How can a binder grip a surface where oily side chains sit right beside charged ones? This site on TsaE, a bacterial tRNA threonylcarbamoyladenosine biosynthesis protein, combines phenylalanine, leucine and methionine with glutamates, an arginine and exposed backbone. A binder has to cover the nonpolar parts while offering partners to the polar groups it takes away from water.

Target sequence: MEYICKNLDDTKKLAEEFANTLVGGEVITLTGDLGAGKTTFTQFLAKAFGIKEAVTSPTFTLMNQYLSGKLKLYHFDMYRIDDIDEILETGLTEYFGAKDAVCLIEWAENIKPLLPQKLIKISIEKLGENERKFIIER

Starting nanobody (VHH) sequence: QVKLEESGGGLVQAGGSLRLSCAASGSVSSIRYSGWFRQAPGKEREFVADINARSGTTYYADSVKGRFTIYRDNYKNTVYLQMNSLKPEDTAVYYCNARVAGEVNLYWGQGTQVTVSS

Predicted starting complex, target first:
């Protein structure tokens, strides 16, 4: 399903509508080039959950958790993972599918063998300064 | 539970060196990553370096590559950050952290001040 967001307000509304479809247990992959709007979308999604904490990049922590919303958010960034043992040994992939949480995974291609069969795939393409194309595959 | 205690901070002139230490106690065999972040006044906490406890593989922020070296003493359960060629921009509170197997929370030390004068 394709969505054209012409401005940030459109992106916010898309994130809110998407958040309303989530019930816990979802594993979501988020792809897009640098500057495509992954961070912005993630911040809108977290806000739609009622999360009050500032959402920061998990690139160097591997995963950040946000517990204050209606659903827990486990936000992964697998950018630095070259060997899947690097993430397996942490035990963090055991949280994929947790019923009270949503897992959002950036750079999920780096851990492809560890991903569950049922995924929500979101890709973001920058079309202009504030214009974005979202593809959401369930 | 894991507890982390930093030491080795201080005042040093630009071009100088310091070695920070992070001693871990408690369930130390479960540590998978140990590392350092830093926070300058008015700035967000930023990554400096970390080390994988099993493989010894290191990762560095671009701003410190070639100047800082992270290493671990497995016997002492202590991680060190050797900081060479220090610049005023390196002035910050340095926080040790650890990622423990099976836990979503990171463990953090209380921080140690590094001040680099010109």
């Amino acid at each position: 399903m394709e969505y054209i967001c012409k401005n940030l307000d459109d992106t916010k509304k898309l994130a809110e509508e998407f958040a309303n479809t989530l019930v816990g247990g979802e594993v979501i992959t988020l792809t897009g080039d640098l500057g495509a709007g992954k961070t912005t979308f993630t911040q809108f999604l977290a806000k739609a959950f009622g999360i009050k904490e500032a959402v920061t990049s998990p690139t160097f922590t591997l995963m950040n958790q946000y517990l204050s919303g209606k659903l827990k958010l486990y936000h992964f960034d697998m950018y630095r993972i070259d060997d899947i043992d690097e993430i397996l040994e942490t035990g963090l992939t055991e949280y994929f599918g947790a019923k009270d949480a949503v897992c959002l995974i950036e750079w999920a291609e780096n851990i492809k063998p560890l991903l569950p069969q049922k995924l929500i795939k979101i890709s973001i393409e920058k079309l202009g300064e504030n214009e974005r194309k979202f593809i959401i595959e369930r | 539970q894991v507890k982390l205690e930093e030491s080795g901070g201080g005042l040093v002139q630009a071009g100088g060196s310091l070695r920070l230490s992070c001693a871990a106690s408690g369930s130390v065999s479960s540590i998978r990553y140990s590392g350092w972040f830093r926070q300058a006044p008015g700035k967000e906490r930023e990554f400096v370096a970390d080390i994988n406890a099993r493989s010894g593989t290191t990762y560095y922020a671009d701003s410190v590559k070639g100047r800082f070296t992270i290493y671990r003493d497995n016997y002492k359960n202590t991680v060190y950050l050797q900081m060479n060629s220090l610049k005023p921009e390196d002035t910050a509170v340095y926080y040790c952290n650890a990622r423990v197997a099976g836990e979503v929370n990171l463990y953090w030390g209380q921080g140690t001040q590094v001040t680099v004068s010109s």

Numbering is sequential along each chain, not by an antibody scheme. Every structure and effect on binding here is a prediction model's presumably sensible guess, not a measurement.

## Trial 1

Q: The starting design is the first running best. What does Arg54Glu, in the binder's CDR2 loop, do to it?

A: The variant comes out far behind in the prediction. Arg54 forms a salt bridge with target Glu89, whereas Glu54 finds no lasting partner. The binder shifts, gaining some contacts, but its Arg32 lets go of target Glu89 and its Tyr33 leaves target Leu62. Repulsion between the glutamates is a plausible cause.

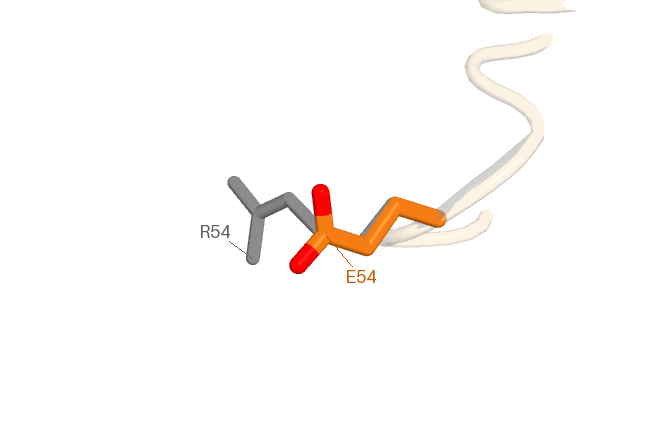
Arg54Glu, with the old binder laid onto the new pose, the old side chain gray and the new one orange; target residues, blue in close-ups, are too distant to be drawn here. Here and below, any dashes link polar atoms that lie close in one sampled model; some don't hold up in repeat predictions, and the text doesn't count them.

## Trial 2

Q: How does Val104Ile/Leu106Arg, in CDR3, fare?

A: It underperforms the running best by a wide margin in silico. Val104 rests against target Met63, Gln65 and Tyr95, and Leu106 against target Thr61. The variant cannot be placed reliably, so its contacts are unknown. The added bulk, the new charge or both could be responsible.

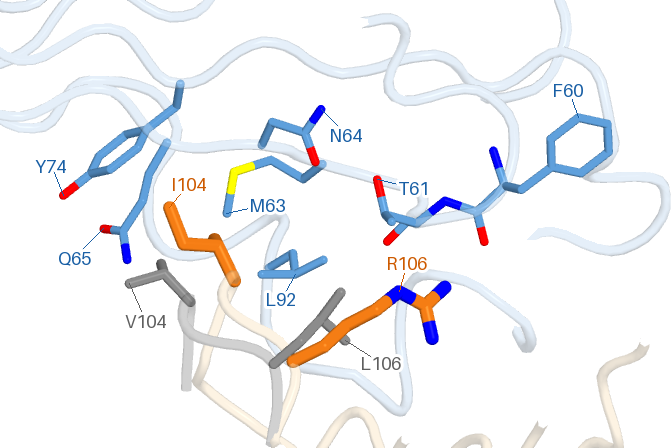
Val104Ile/Leu106Arg laid onto the earlier pose, among target residues including Thr61, Met63 and Gln65.

## Trial 3

Q: What happens with Arg99Ile in CDR3?

A: In the prediction, it comes out far behind. Arg99 hydrogen-bonds to the backbone of target Thr61 and Met63 while lying against target Thr90 and Leu92. With isoleucine, no dependable binding arrangement emerges. Its short, branched side chain cannot donate hydrogen bonds, which suggests that arginine's reach and polar tip matter here.

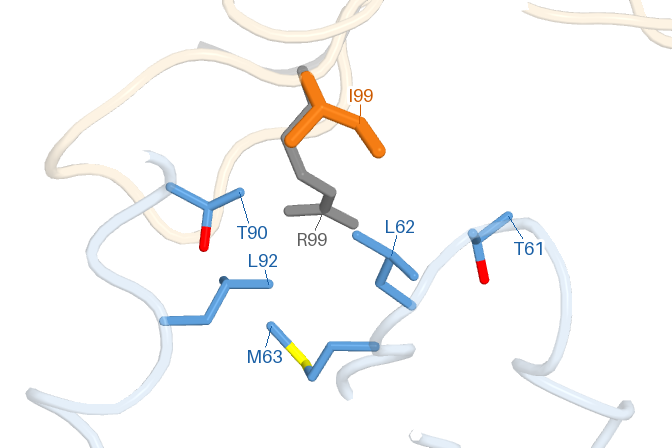
Arg99Ile beside target Thr61, Leu62, Met63, Thr90 and Leu92.

## Trial 4

Q: How does the CDR3 mutation Leu106Gln compare with the running best?

A: It underperforms heavily in silico. Leucine offers target Thr61 a nonpolar surface, while the glutamine variant has no trustworthy placement. An amide is probably a poor substitute in that contact. Altering position 106 is thus enough for a large loss, although this does not clear Ile104 in trial 2.

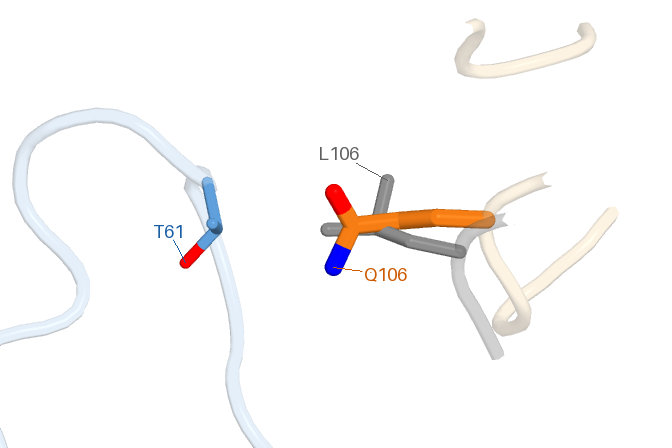
Leu106Gln next to target Thr61.

## Trial 5

Q: What comes of Asn52Tyr/Ala101Arg, which alters CDR2 and CDR3 together?

A: The pair comes out a long way behind in the prediction. Asn52's hydrogen bond to target Glu89 gives way to Tyr52 leaning on target Arg80. Ala101 only grazes target Glu89 and Thr90, whereas Arg101 makes a salt bridge with that glutamate.

The binder also moves: its Arg32 switches from target Glu89 to Glu86, and its Tyr33 loses target Leu62. The rearrangement may cost more than the new salt bridges return, but neither mutation can be singled out.

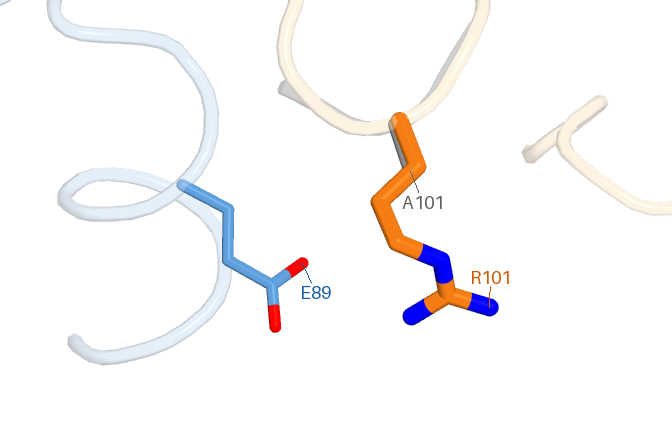
Ala101Arg and target Glu89, with the old binder laid onto the new pose.

## Trial 6

Q: Where does Tyr33Trp/Thr57Ser, in CDR1 and CDR2, land?

A: It greatly underperforms in silico. Tyr33 sits against target Leu62 and Thr90 and hydrogen-bonds to the backbone of target Glu86. Tryptophan, larger and without a hydroxyl, merely brushes target Leu62 and Arg80. Binder position 57 has no stable target contact with either side chain, so Trp33 is the likelier cause, though it is not tested alone.

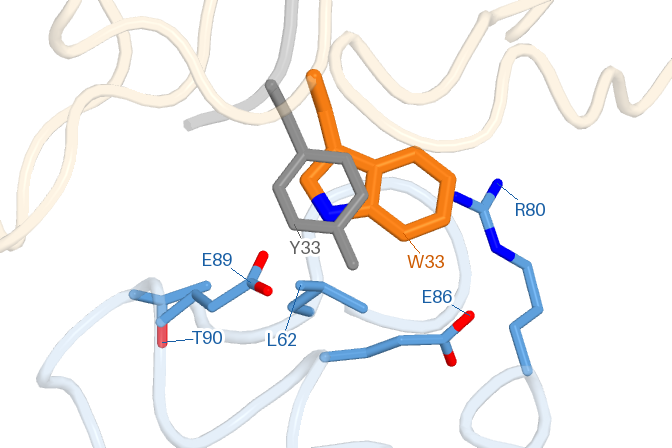
Tyr33Trp with target Leu62, Arg80, Glu86, Glu89 and Thr90.

## Trial 7

Q: What is the effect of Glu103Asp/Val104Ala, which shortens neighbouring CDR3 side chains?

A: This variant outperforms the starting design in silico and becomes the running best. Binder residue 103 skims target Thr90, Leu92 and Tyr95 both before and after. Ala104 gives up valine's contacts with target Met63 and Gln65, but stays against target Tyr95 and now hydrogen-bonds to it through its own backbone. Binder Asn105 loses its hydrogen bond to target Gln65.

A smaller side chain may let the loop settle closer to the tyrosine, but the gain belongs to the pair, and both mutations are carried forward.

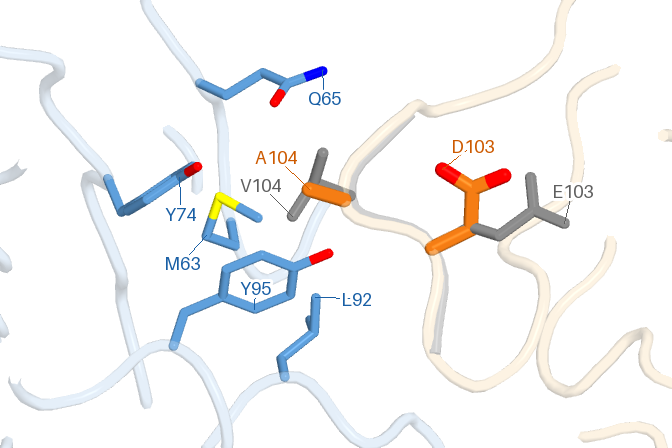
Glu103Asp/Val104Ala near target Met63, Gln65, Tyr74, Leu92 and Tyr95.

## Trial 8

Q: How does the design respond to Asp50Thr in CDR2?

A: It comes out behind in the prediction. Asp50 forms a salt bridge with target Arg80, which the neutral threonine hardly reaches. Losing that charge pairing is the simplest explanation.

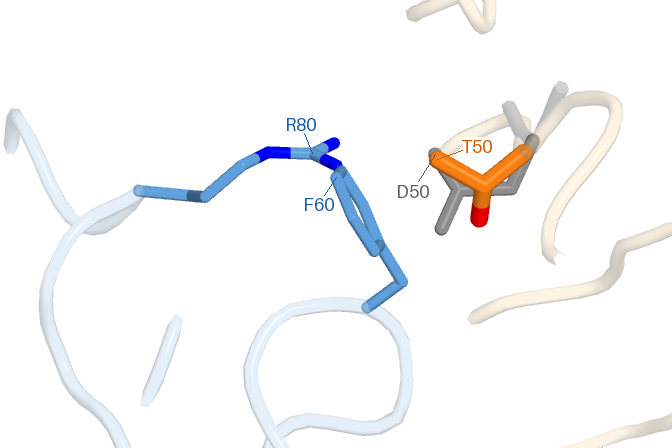
Asp50Thr beside target Phe60 and Arg80.

## Trial 9

Q: What does Arg54Leu do in CDR2?

A: It comes out ahead in the prediction and is kept in the running best. By this stage Arg54 has only a glancing contact with target Glu89, in place of the starting salt bridge. Leucine nestles against that glutamate, presumably along the nonpolar stem of its side chain. It would thereby add packing without the repulsion suspected for Glu54.

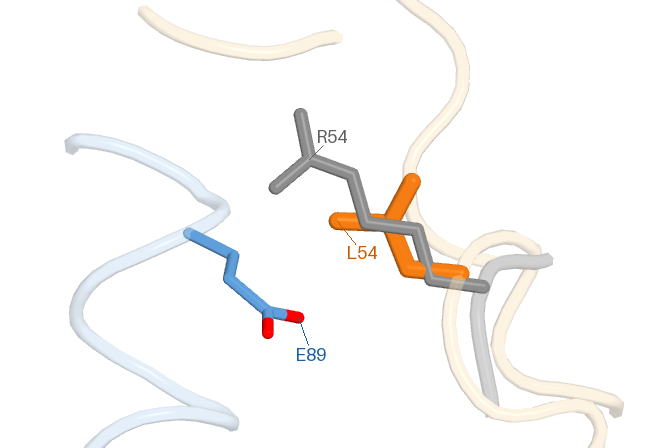
Arg54Leu next to target Glu89.

## Trial 10

Q: What follows from Tyr33Asn/Tyr59Glu, in CDR1 and CDR2?

A: In silico, the variant underperforms severely. The mutations remove Tyr33's ring from target Leu62 and Thr90, and Tyr59's ring from target Phe60 and Arg80. The resulting complex is too uncertain to read new contacts from. Smaller polar side chains probably cannot cover these surfaces, though each mutation's share is unknown.

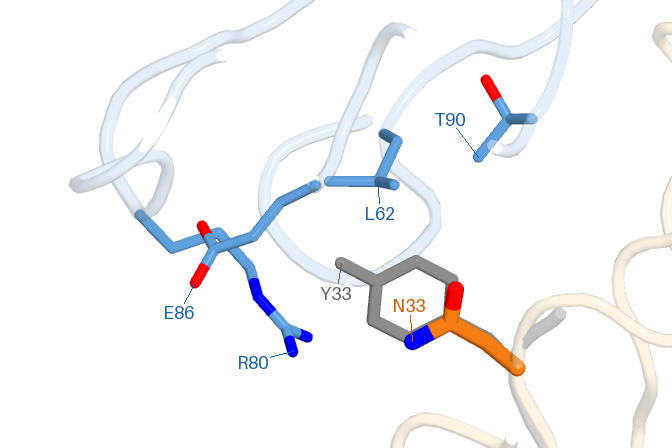
Tyr33Asn laid onto the earlier pose, with target Leu62, Arg80, Glu86 and Thr90.

## Trial 11

Q: How does Ala101Val/Ala104Met, which enlarges both alanines in this stretch of CDR3, turn out?

A: It underperforms the running best in silico. Val101 makes firmer contact with target Thr90 than alanine does, Met104 reaches target Met63, Tyr74 and Tyr95, and binder Asn105 regains its hydrogen bond to target Gln65. However, the hydrogen bond from residue 104's backbone to target Tyr95 disappears. With so much contact gained, the interface does not clearly explain the loss.

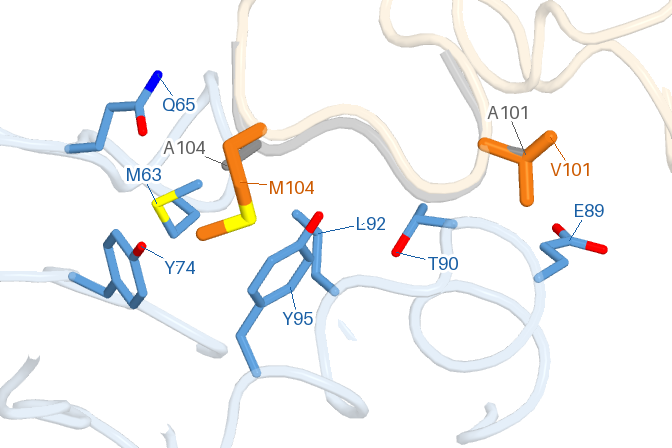
Ala101Val/Ala104Met among target residues including Met63, Tyr74, Thr90 and Tyr95.

## Trial 12

Q: What about Arg32Tyr in CDR1?

A: It comes out far behind the running best in the prediction. Arg32 lies along target Glu89 and Thr90 and hydrogen-bonds to that glutamate's backbone. Tyrosine keeps only the threonine contact. Binder Tyr33 and Arg99 both lose touch with target Thr90, and Tyr33's bond to the target Glu86 backbone breaks, although binder Asn105 again bonds to target Gln65. The arginine seems to help seat its neighbours.

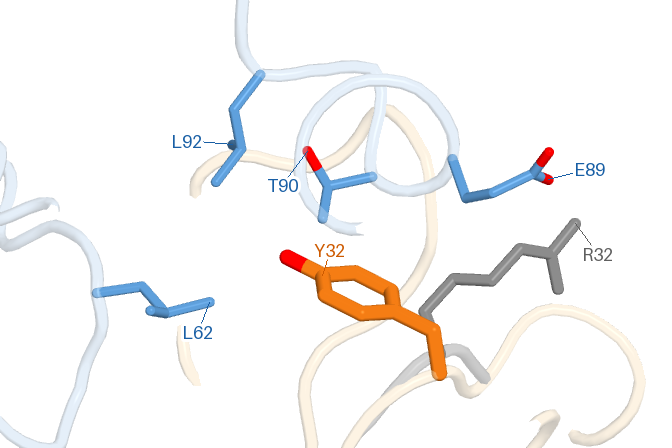
Arg32Tyr with target Leu62, Glu89, Thr90 and Leu92.

## Trial 13

Q: How does Ala101Asn, in CDR3, compare?

A: It comes out about level in the prediction, and the running best keeps alanine. Both side chains only brush target Glu89 and Thr90, with asparagine also skimming target Gly91. Neither appears to contribute much.

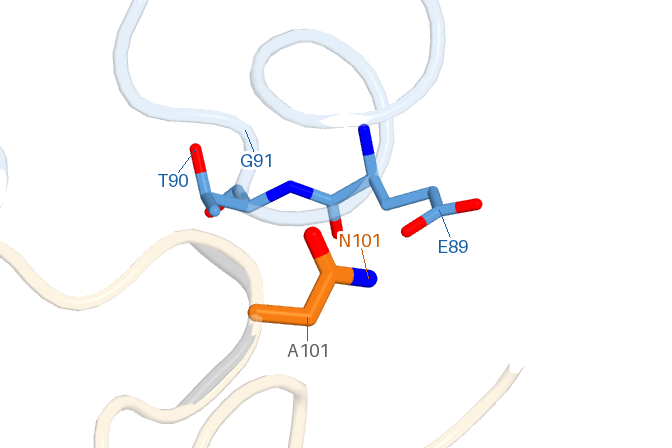
Ala101Asn near target Glu89, Thr90 and Gly91.

## Trial 14

Q: What results from Arg32Tyr/Leu54His, across CDR1 and CDR2?

A: The combination underperforms by a large margin in silico. Tyr32 now lies against target Glu86, Glu89 and Thr90, but lacks arginine's hydrogen bond to the target backbone. His54 loses leucine's hold on target Glu89. As in trial 12, binder Tyr33 loses its bond to target Glu86 and binder Arg99 leaves target Thr90. Since Arg32Tyr alone causes a large loss, histidine's own effect is unclear.

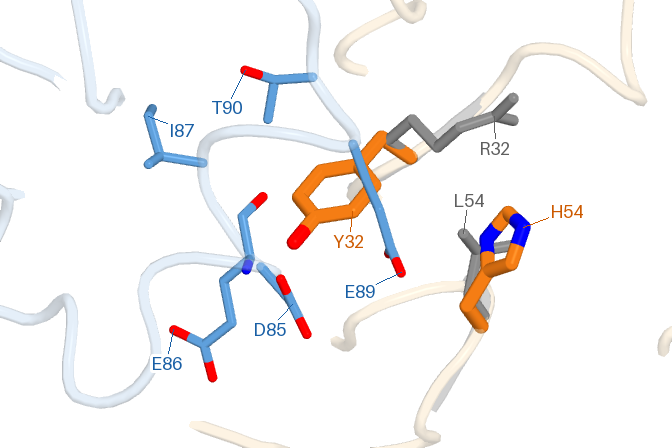
Arg32Tyr/Leu54His among target residues including Glu86, Glu89 and Thr90.

## Trial 15

Q: What does Ala104Pro do in CDR3?

A: It roughly matches the running best in silico and is not carried forward. Proline contacts target Gln65 and Tyr95, but alanine's backbone hydrogen bond to that tyrosine is gone. The bond therefore looks dispensable, or replaceable by compact packing, and its loss alone is unlikely to explain trial 11.

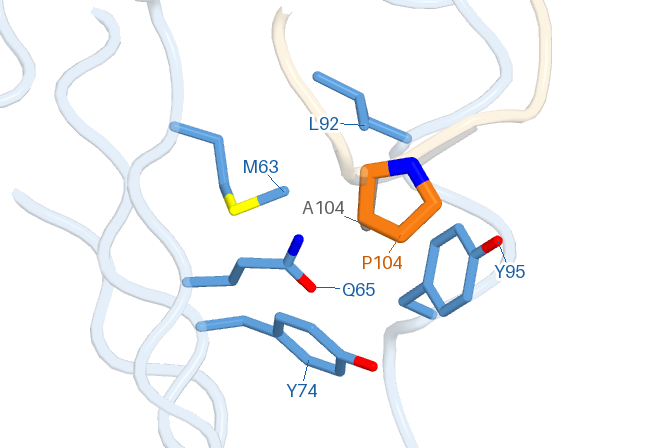
Ala104Pro with target Met63, Gln65, Tyr74, Leu92 and Tyr95.

## Trial 16

Q: How does Tyr33Leu/Arg99Gln, in CDR1 and CDR3, fare?

A: In the prediction, this pair comes out far behind. Tyr33 and Arg99 both hydrogen-bond to target backbone and rest on target Thr90, while the variant finds no convincing position. Leucine lacks the hydroxyl, and glutamine is shorter than arginine and uncharged, so either could be responsible.

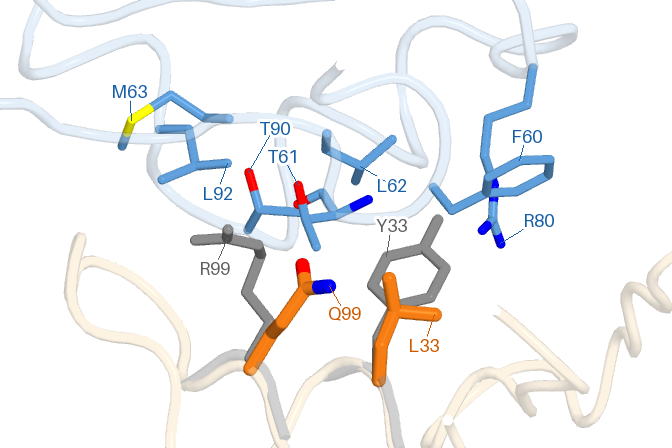
Tyr33Leu/Arg99Gln laid onto the earlier pose, with target residues including Thr61, Leu62, Met63 and Thr90.

## The final design

The overall best carries Arg54Leu/Glu103Asp/Val104Ala. It far outperforms the starting design in silico, and its interface is predicted with confidence.

Final sequence: QVKLEESGGGLVQAGGSLRLSCAASGSVSSIRYSGWFRQAPGKEREFVADINALSGTTYYADSVKGRFTIYRDNYKNTVYLQMNSLKPEDTAVYYCNARVAGDANLYWGQGTQVTVSS

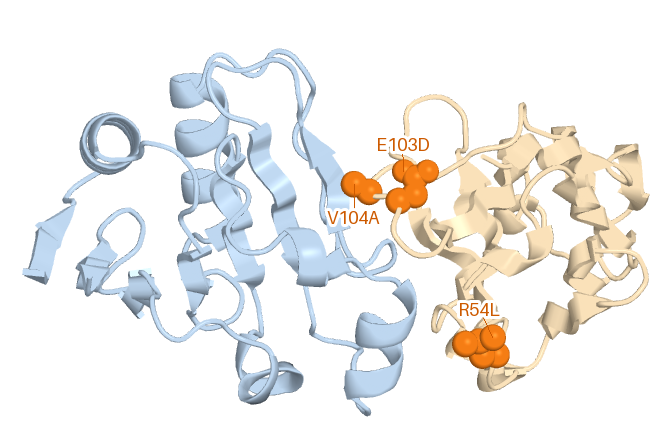
The whole final complex, with the target pale blue, the binder pale orange and the side chains that differ from the start as orange spheres.

## What this target wants

The predictions favor binder side chains that both cover target Thr90 and hydrogen-bond to target backbone: Arg32, Tyr33 and Arg99. Every variant that replaces one falls far behind, though Tyr33 is only changed alongside other residues.

Around target Phe60 and Thr61, the modelled interface uses nonpolar and aromatic cover from binder Leu106, Tyr59 and the untested framework residues Phe37 and Phe47. The predictions also favor an acid at binder position 50, facing target Arg80, and leucine at 54, against target Glu89. Near target Tyr95, where binder Gly102 bonds through its backbone, they favor a compact alanine or proline at 104, both seen alongside Asp103. Binder position 101 accepts alanine or asparagine.

The predictions argue against glutamate at binder position 54, a polar replacement for Leu106, and enlarging 101 and 104 together. They also caution against adding contacts for their own sake: variants with new salt bridges or broader packing can still come out behind.